# Interface changes in a minibinder against a bacterial DUF985 protein

Target, a bacterial DUF985 domain-containing protein: MIADDVIRLLQLQPHPVEGGFFRETYRSTATLPASALPAHNADRSVSTAIYYLLKPGHVSELHVLPGDEVFHFYLGSPVRMLQLWPDGSGREVVLGADITAGQVPQTVVPGGVWQGTHLIGDNGFALLGCTVAPGFDYADYQSASRAELTAKWPAFTDAIQKLTPRG

Starting binder, 74 residues: SRAERERARNAERAGDLEQAIEFIAQHAKEKGNEKSIRAAQALMRKLERTPLIADLLADLFEEAKQLMLKVGRA

The predicted pose of the binder on its target:
């Protein structure tokens, strides 16, 4: 099974902003009012979920959301996630199925933490599930330049460069 | 050959960009954002006239990204 088979079978499409391939599979019809959501300052669905796929030559570009995102590893090759925290620290997480090797099948990116992800290795693919709560809206998506990110997290310059392919 | 692989990669990326622009247009339509619908259509026509060169496609991807974010904020 190759990446293109999964993209076809799950009806994934190129992500217009982040990179990789995705499809929204769930959007709650329940909503939260802006008054309950100071970080969003707008009404939002209670929760949204997507399939998200990375294949060689694609990355999830560094970005930040105001809400929490839970990542689930479904199948394929593992991925490496970079998290850049507001306190100036950074963390790397390997999402994957091999728990005995220190991979985790699930991780949370809290709101306000910058995140970016790339496939480990030169071949294959990774299929992930991503849940955002409060639900995702493109108004929430924030990106930054390589220069801005490396200025705040200089110890992670090489990792940031990999996840900011456009600079 | 390397040239054949590069041409194939660029053709694939152009197809991906076409799908991304179609998604943006549909999202703009759902929001009733007529300016953004026309911007997505103009970007599609720009893609059709653009040589399939990696740097030029990357520039168009960036235009598509900014358009999507604009639709999201509107």

The site centres on target residues Gln13 to Phe22, where Pro14, Pro16, Val17, Phe21 and Phe22 offer a largely nonpolar surface that Tyr138 and Tyr141 extend. Around it lie the target's charged Lys55, Glu61, Asp137 and Arg166. The binder meets this site with helices 1 and 3.

All structures here are predicted, and every binding outcome is computed from their interfaces rather than measured. Each design is made from and compared with the reference, the best design so far, which is initially the starting binder.

1. F61R+R73M changes two residues of binder helix 3: Phe61 has no consistent target contact, and Arg73 only grazes target Ala139 and Tyr141. The design is predicted to bind better and becomes the reference. Arg61 forms a hydrogen bond to the backbone of target Val17 and a salt bridge with target Glu61, while Met73 just reaches Ala139. Binder His27 also comes to rest against target Tyr138. The new polar contacts of Arg61 are a plausible source of the gain, although the two changes are not tested separately.

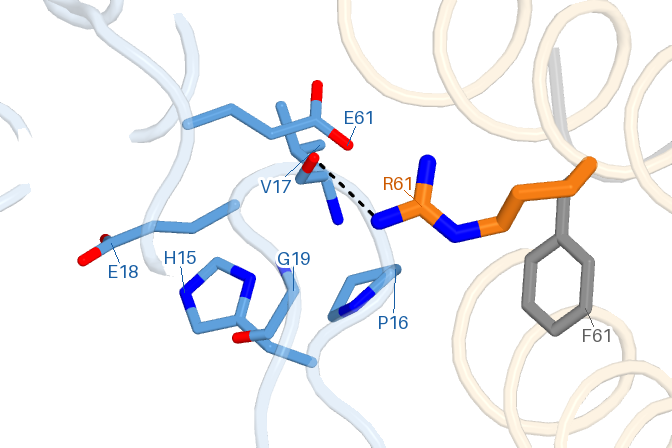
F61R near target His15 to Gly19 and Glu61, with the old side chain in gray, the new one in orange and target residues in blue. The close-ups each come from a single predicted structure, whose polar contacts are dashed; the text follows the consensus of the predictions, so the two can differ.

2. Q19V+K31N alters helix 1, where Gln19 lies against target Pro14 and Lys31 forms a salt bridge with target Asp137. Computed binding goes down sharply, and the reference stays. Val19 still touches Pro14, but Asn31 finds no lasting partner, and binder His27 leaves Tyr138. The lost contacts may contribute, as may the lower helix propensity of both valine and asparagine.

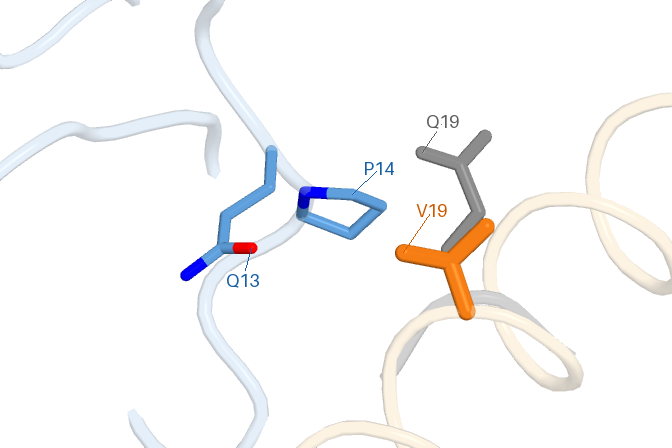
Q19V beside target Gln13 and Pro14.

3. E12I+A58G replaces Glu12 in helix 1, which pairs with target Lys55 while lying near the like-charged Asp4, and Ala58 in helix 3, which touches target Arg166. The predicted effect is strongly negative, and neither change is kept. The binder has no reliable placement, so new contacts cannot be assigned. Isoleucine cannot form the salt bridge, and glycine removes a methyl group and tends to loosen a helix; either could account for the loss.

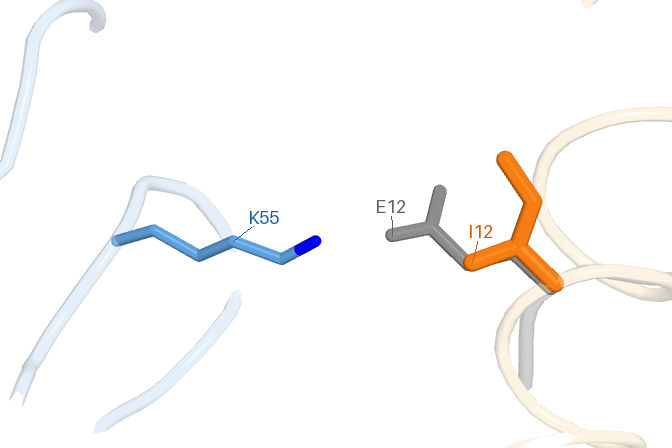
E12I and target Lys55, with the variant laid onto the reference pose.

4. D16L+A58G combines the same glycine, in place of the alanine against Arg166, with a change at Asp16, which sits in helix 1 against target Pro14 and Phe21. This design is predicted to bind much worse and is set aside. Its position on the target is uncertain. Leucine might seem suited to these nonpolar neighbours, but either position 16 prefers a polar side chain or Gly58 outweighs any benefit. Sharing A58G with design 3 makes the glycine a suspect without isolating it.

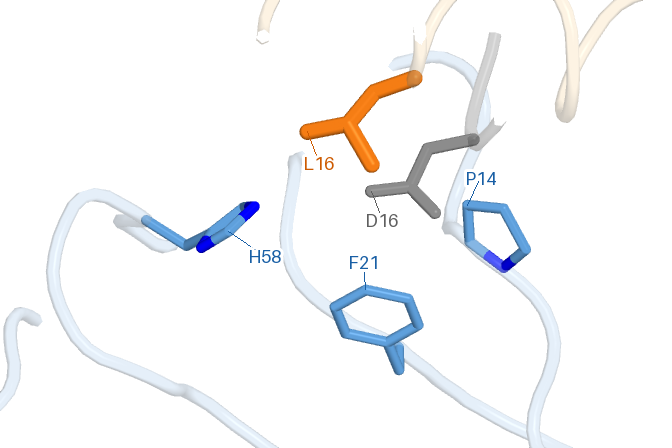
D16L among target Pro14, Phe21 and His58.

5. D59W acts alone on the helix 3 aspartate that forms a salt bridge with target Arg166. The change is predicted to be very harmful and is dropped. No dependable bound arrangement emerges. Tryptophan removes the negative charge facing the arginine and adds a bulky ring, so lost charge pairing, poor fit or both are likely causes.

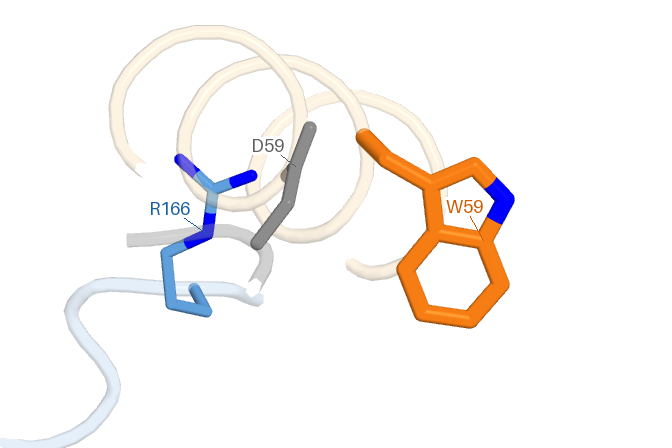
D59W and target Arg166, with the variant superimposed on the reference pose.

6. A58Y+R61W puts two aromatic residues in helix 3, replacing Ala58, next to target Arg166, and Arg61, which engages the Val17 backbone and target Glu61. Computed binding goes down, leaving the reference in place. Tyr58 lies against target Pro165 and Arg166 and hydrogen bonds to their backbone, while Trp61 contacts Arg166 and makes a backbone hydrogen bond to it. The salt bridge to Arg166 passes from binder Asp59 to Glu62. These contacts at the target's C-terminal end apparently do not compensate for those that Arg61 and Asp59 give up.

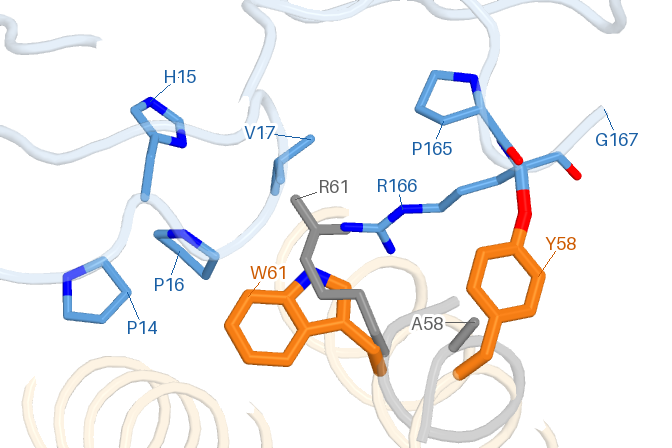
A58Y+R61W with target Pro14 to Val17 and Pro165 to Gly167.

7. F23Y+L69K changes Phe23 in helix 1, which nestles among target Gln13, Pro16, Phe22 and Tyr138, and Leu69 in helix 3, which covers target Val17 and Tyr141. The design is predicted to bind far worse and is not carried forward. The binder cannot be placed with confidence. Both changes bring polar groups into mostly nonpolar contacts, and burying a hydroxyl or a charge without a partner is probably costly, though the share of each is unknown.

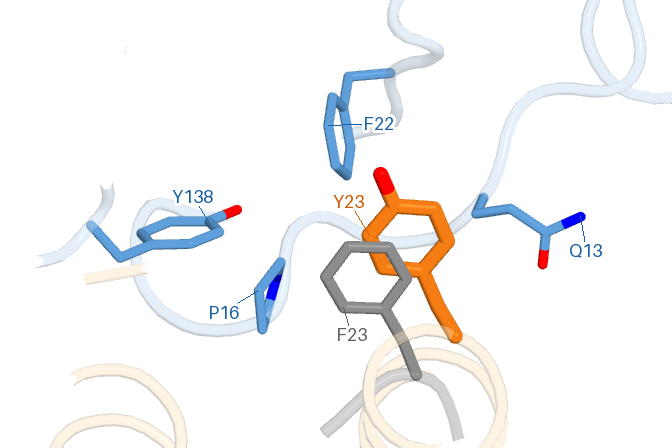
F23Y among target Gln13, Pro16, Phe22 and Tyr138.

8. A20I enlarges a helix 1 alanine that touches target Pro16. The change is predicted to be helpful, and this design becomes the reference. Ile20 reaches both Pro14 and Pro16, suggesting that a larger aliphatic group covers the proline rings more fully. The gain comes even though binder Ile24 loses contact with Pro16, His27 with Tyr138, and Arg61 its hydrogen bond to the Val17 backbone.

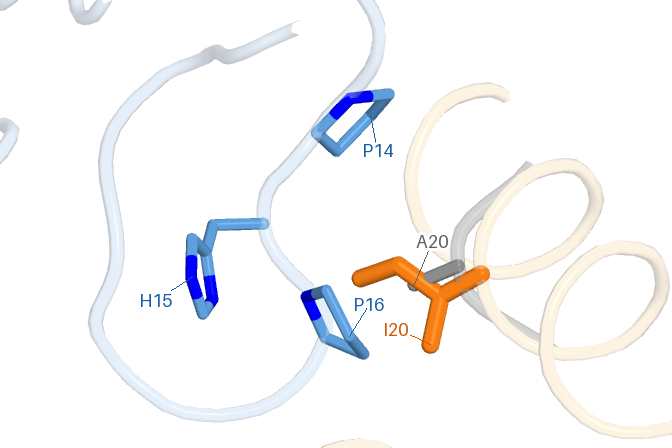
A20I beside target Pro14, His15 and Pro16.

9. E12Q substitutes an amide for the helix 1 carboxylate that pairs with target Lys55 and lies close to target Asp4. Computed binding goes down steeply, so Glu12 stays. The model gives no trustworthy placement. Because glutamine is nearly the same size as glutamate, the result points to the negative charge: attraction to Lys55 seems to outweigh repulsion from Asp4. This also fits the loss in design 3.

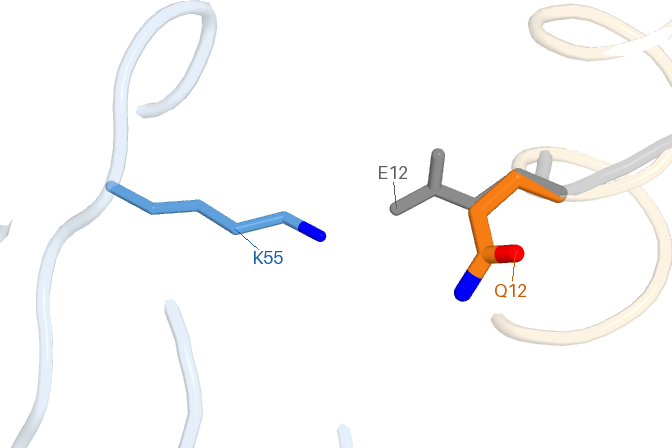
E12Q and target Lys55, with the variant placed in the reference pose.

10. E30D+M73R shortens Glu30 in helix 1, which has no persistent target contact, and restores arginine in place of Met73, which brushes target Ala139 from helix 3. The predicted effect is positive, and both changes enter the reference. Asp30 likewise has no regular partner, Arg73 lightly touches Ala139 and Tyr141, and the salt bridge from binder Lys31 to target Asp137 disappears. These contacts do not explain the gain. The result does suggest that the Lys31 bridge is dispensable and that design 1 owes little to Met73.

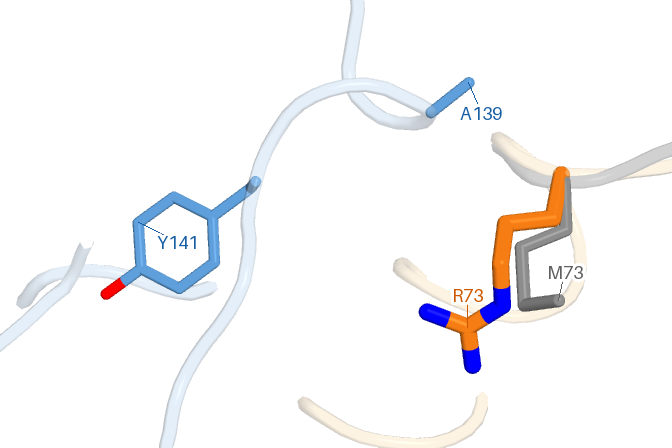
M73R near target Ala139 and Tyr141.

11. D16E+M68S lengthens Asp16, which rests on target Pro14 and Phe21, and shortens Met68 in helix 3, which spans target Pro16, Val17 and Tyr138. The pair is predicted to be very harmful, and the reference is unchanged. The complex is too uncertain for contacts to be read. Serine is small and polar and would probably leave a central nonpolar patch uncovered, although this design alone cannot exclude an effect of Glu16.

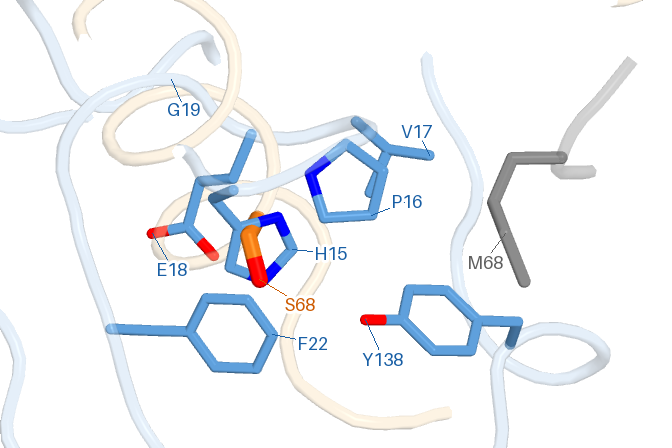
M68S with target His15 to Gly19, Phe22 and Tyr138, the variant laid onto the reference pose.

12. Q19N+K65V changes Gln19, against target Pro14, and Lys65 in helix 3, which lies along target Val17 and pairs with target Glu61. Computed binding stays about level, and the reference is retained. Asn19 keeps the Pro14 contact, and Val65 touches Val17 and Arg166 but has no salt bridge. Target Arg166 leaves binder Ala58 and Asp59, pairs with Glu62 and lies near the like-charged Arg61, which loses a hydrogen bond it makes to the target His15 backbone in the reference. Gains and losses in this rearrangement may roughly cancel.

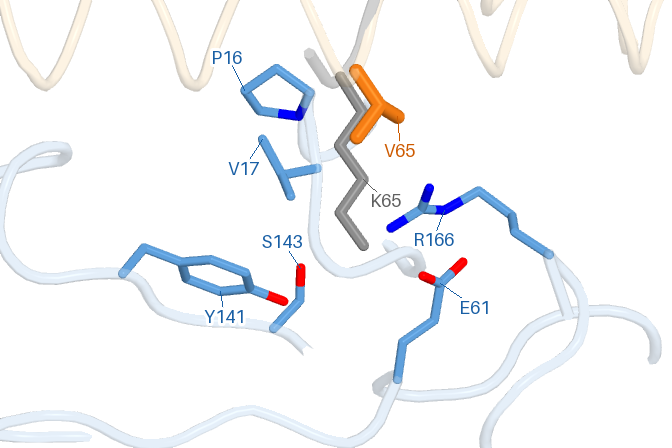
K65V among target Pro16, Val17, Glu61, Tyr141, Ser143 and Arg166.

13. D55W+M68S alters two helix 3 residues: Asp55, in marginal contact with target Arg166, and Met68, against target Pro16, Val17 and Tyr138. The design is predicted to bind much worse and is discarded. It has no well-defined position on the target. A second large loss with M68S supports a need for the methionine's nonpolar bulk, though the tryptophan could also interfere.

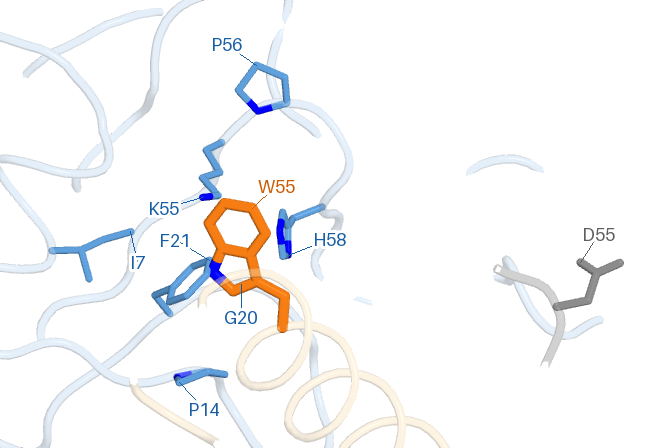
D55W with target Ile7, Pro14, Gly20, Phe21, Lys55, Pro56 and His58, the variant superimposed on the reference pose.

14. I20V removes one carbon from the helix 1 side chain that covers target Pro14 and Pro16. The change is predicted to be harmless but offers no clear gain, so Ile20 remains. Val20 touches both prolines. Reaching the pair, which alanine does not do, appears to matter more than the exact size of the branched side chain.

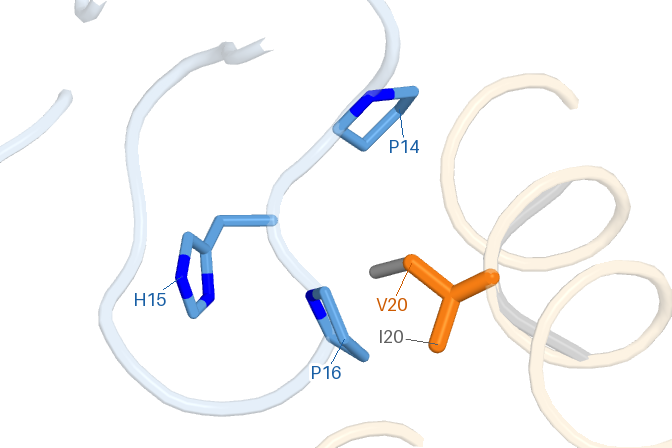
I20V beside target Pro14, His15 and Pro16.

15. D16E+R73K conserves charge at Asp16, against target Pro14 and Phe21, and at Arg73, which skims target Ala139 and Tyr141. The predicted effect is about neutral, and the reference stands. Glu16 keeps both contacts and adds a salt bridge with target Lys55 and a hydrogen bond to His58, while Lys73 only grazes Ala139. The added polar contacts bring no net benefit, perhaps because desolvation or the lysine offsets them. Tolerance of Glu16 here makes M68S the likelier cause of the loss in design 11.

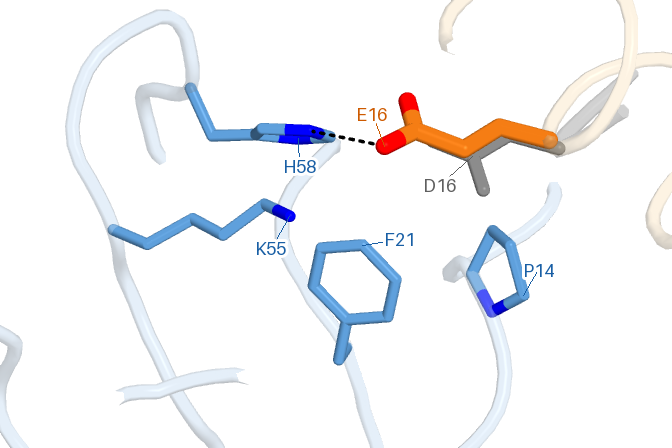
D16E among target Pro14, Phe21, Lys55 and His58.

The best design overall is design 10, which is predicted to bind far better than the start and has a confidently modelled interface. It carries A20I+E30D+F61R, with position 73 back at its original arginine.

Final binder: SRAERERARNAERAGDLEQIIEFIAQHAKDKGNEKSIRAAQALMRKLERTPLIADLLADLREEAKQLMLKVGRA

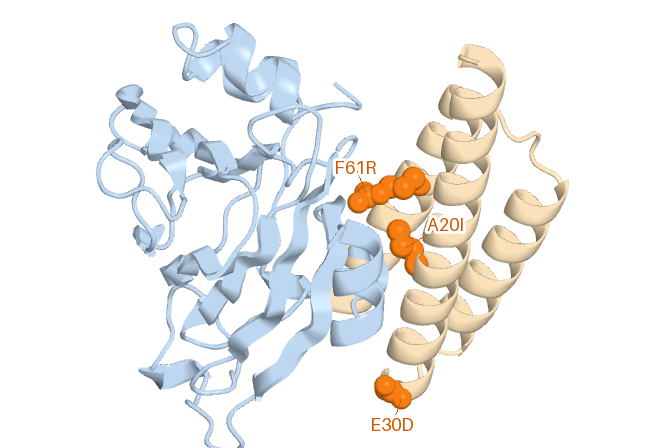
The final complex, with the target in pale blue, the binder in pale orange and the side chains of A20I+E30D+F61R as orange spheres.

The predictions favor a binder that covers the target's Pro14, Pro16, Val17 and neighbouring aromatic rings with nonpolar side chains. On the binder, this means isoleucine or valine at position 20 and, on the evidence of paired changes, Phe23, Met68 and Leu69. Around that core they favor negative charge at position 12, facing target Lys55, and aspartate at 59, facing target Arg166, although binder Glu62 can take over the latter bridge. Position 61 appears to suit arginine, which can hydrogen bond to the target backbone around His15 to Val17, and position 58 alanine. Either acid serves at 16, and asparagine at 19 is tolerated together with valine at 65.

The predictions disfavor neutralizing Glu12, placing tryptophan at 59 and, most likely, shrinking Met68 to serine. Less certainly, since each is seen only in combination, they argue against glycine at 58, leucine at 16, aromatic residues at both 58 and 61, added polarity at 23 and 69, and Q19V+K31N.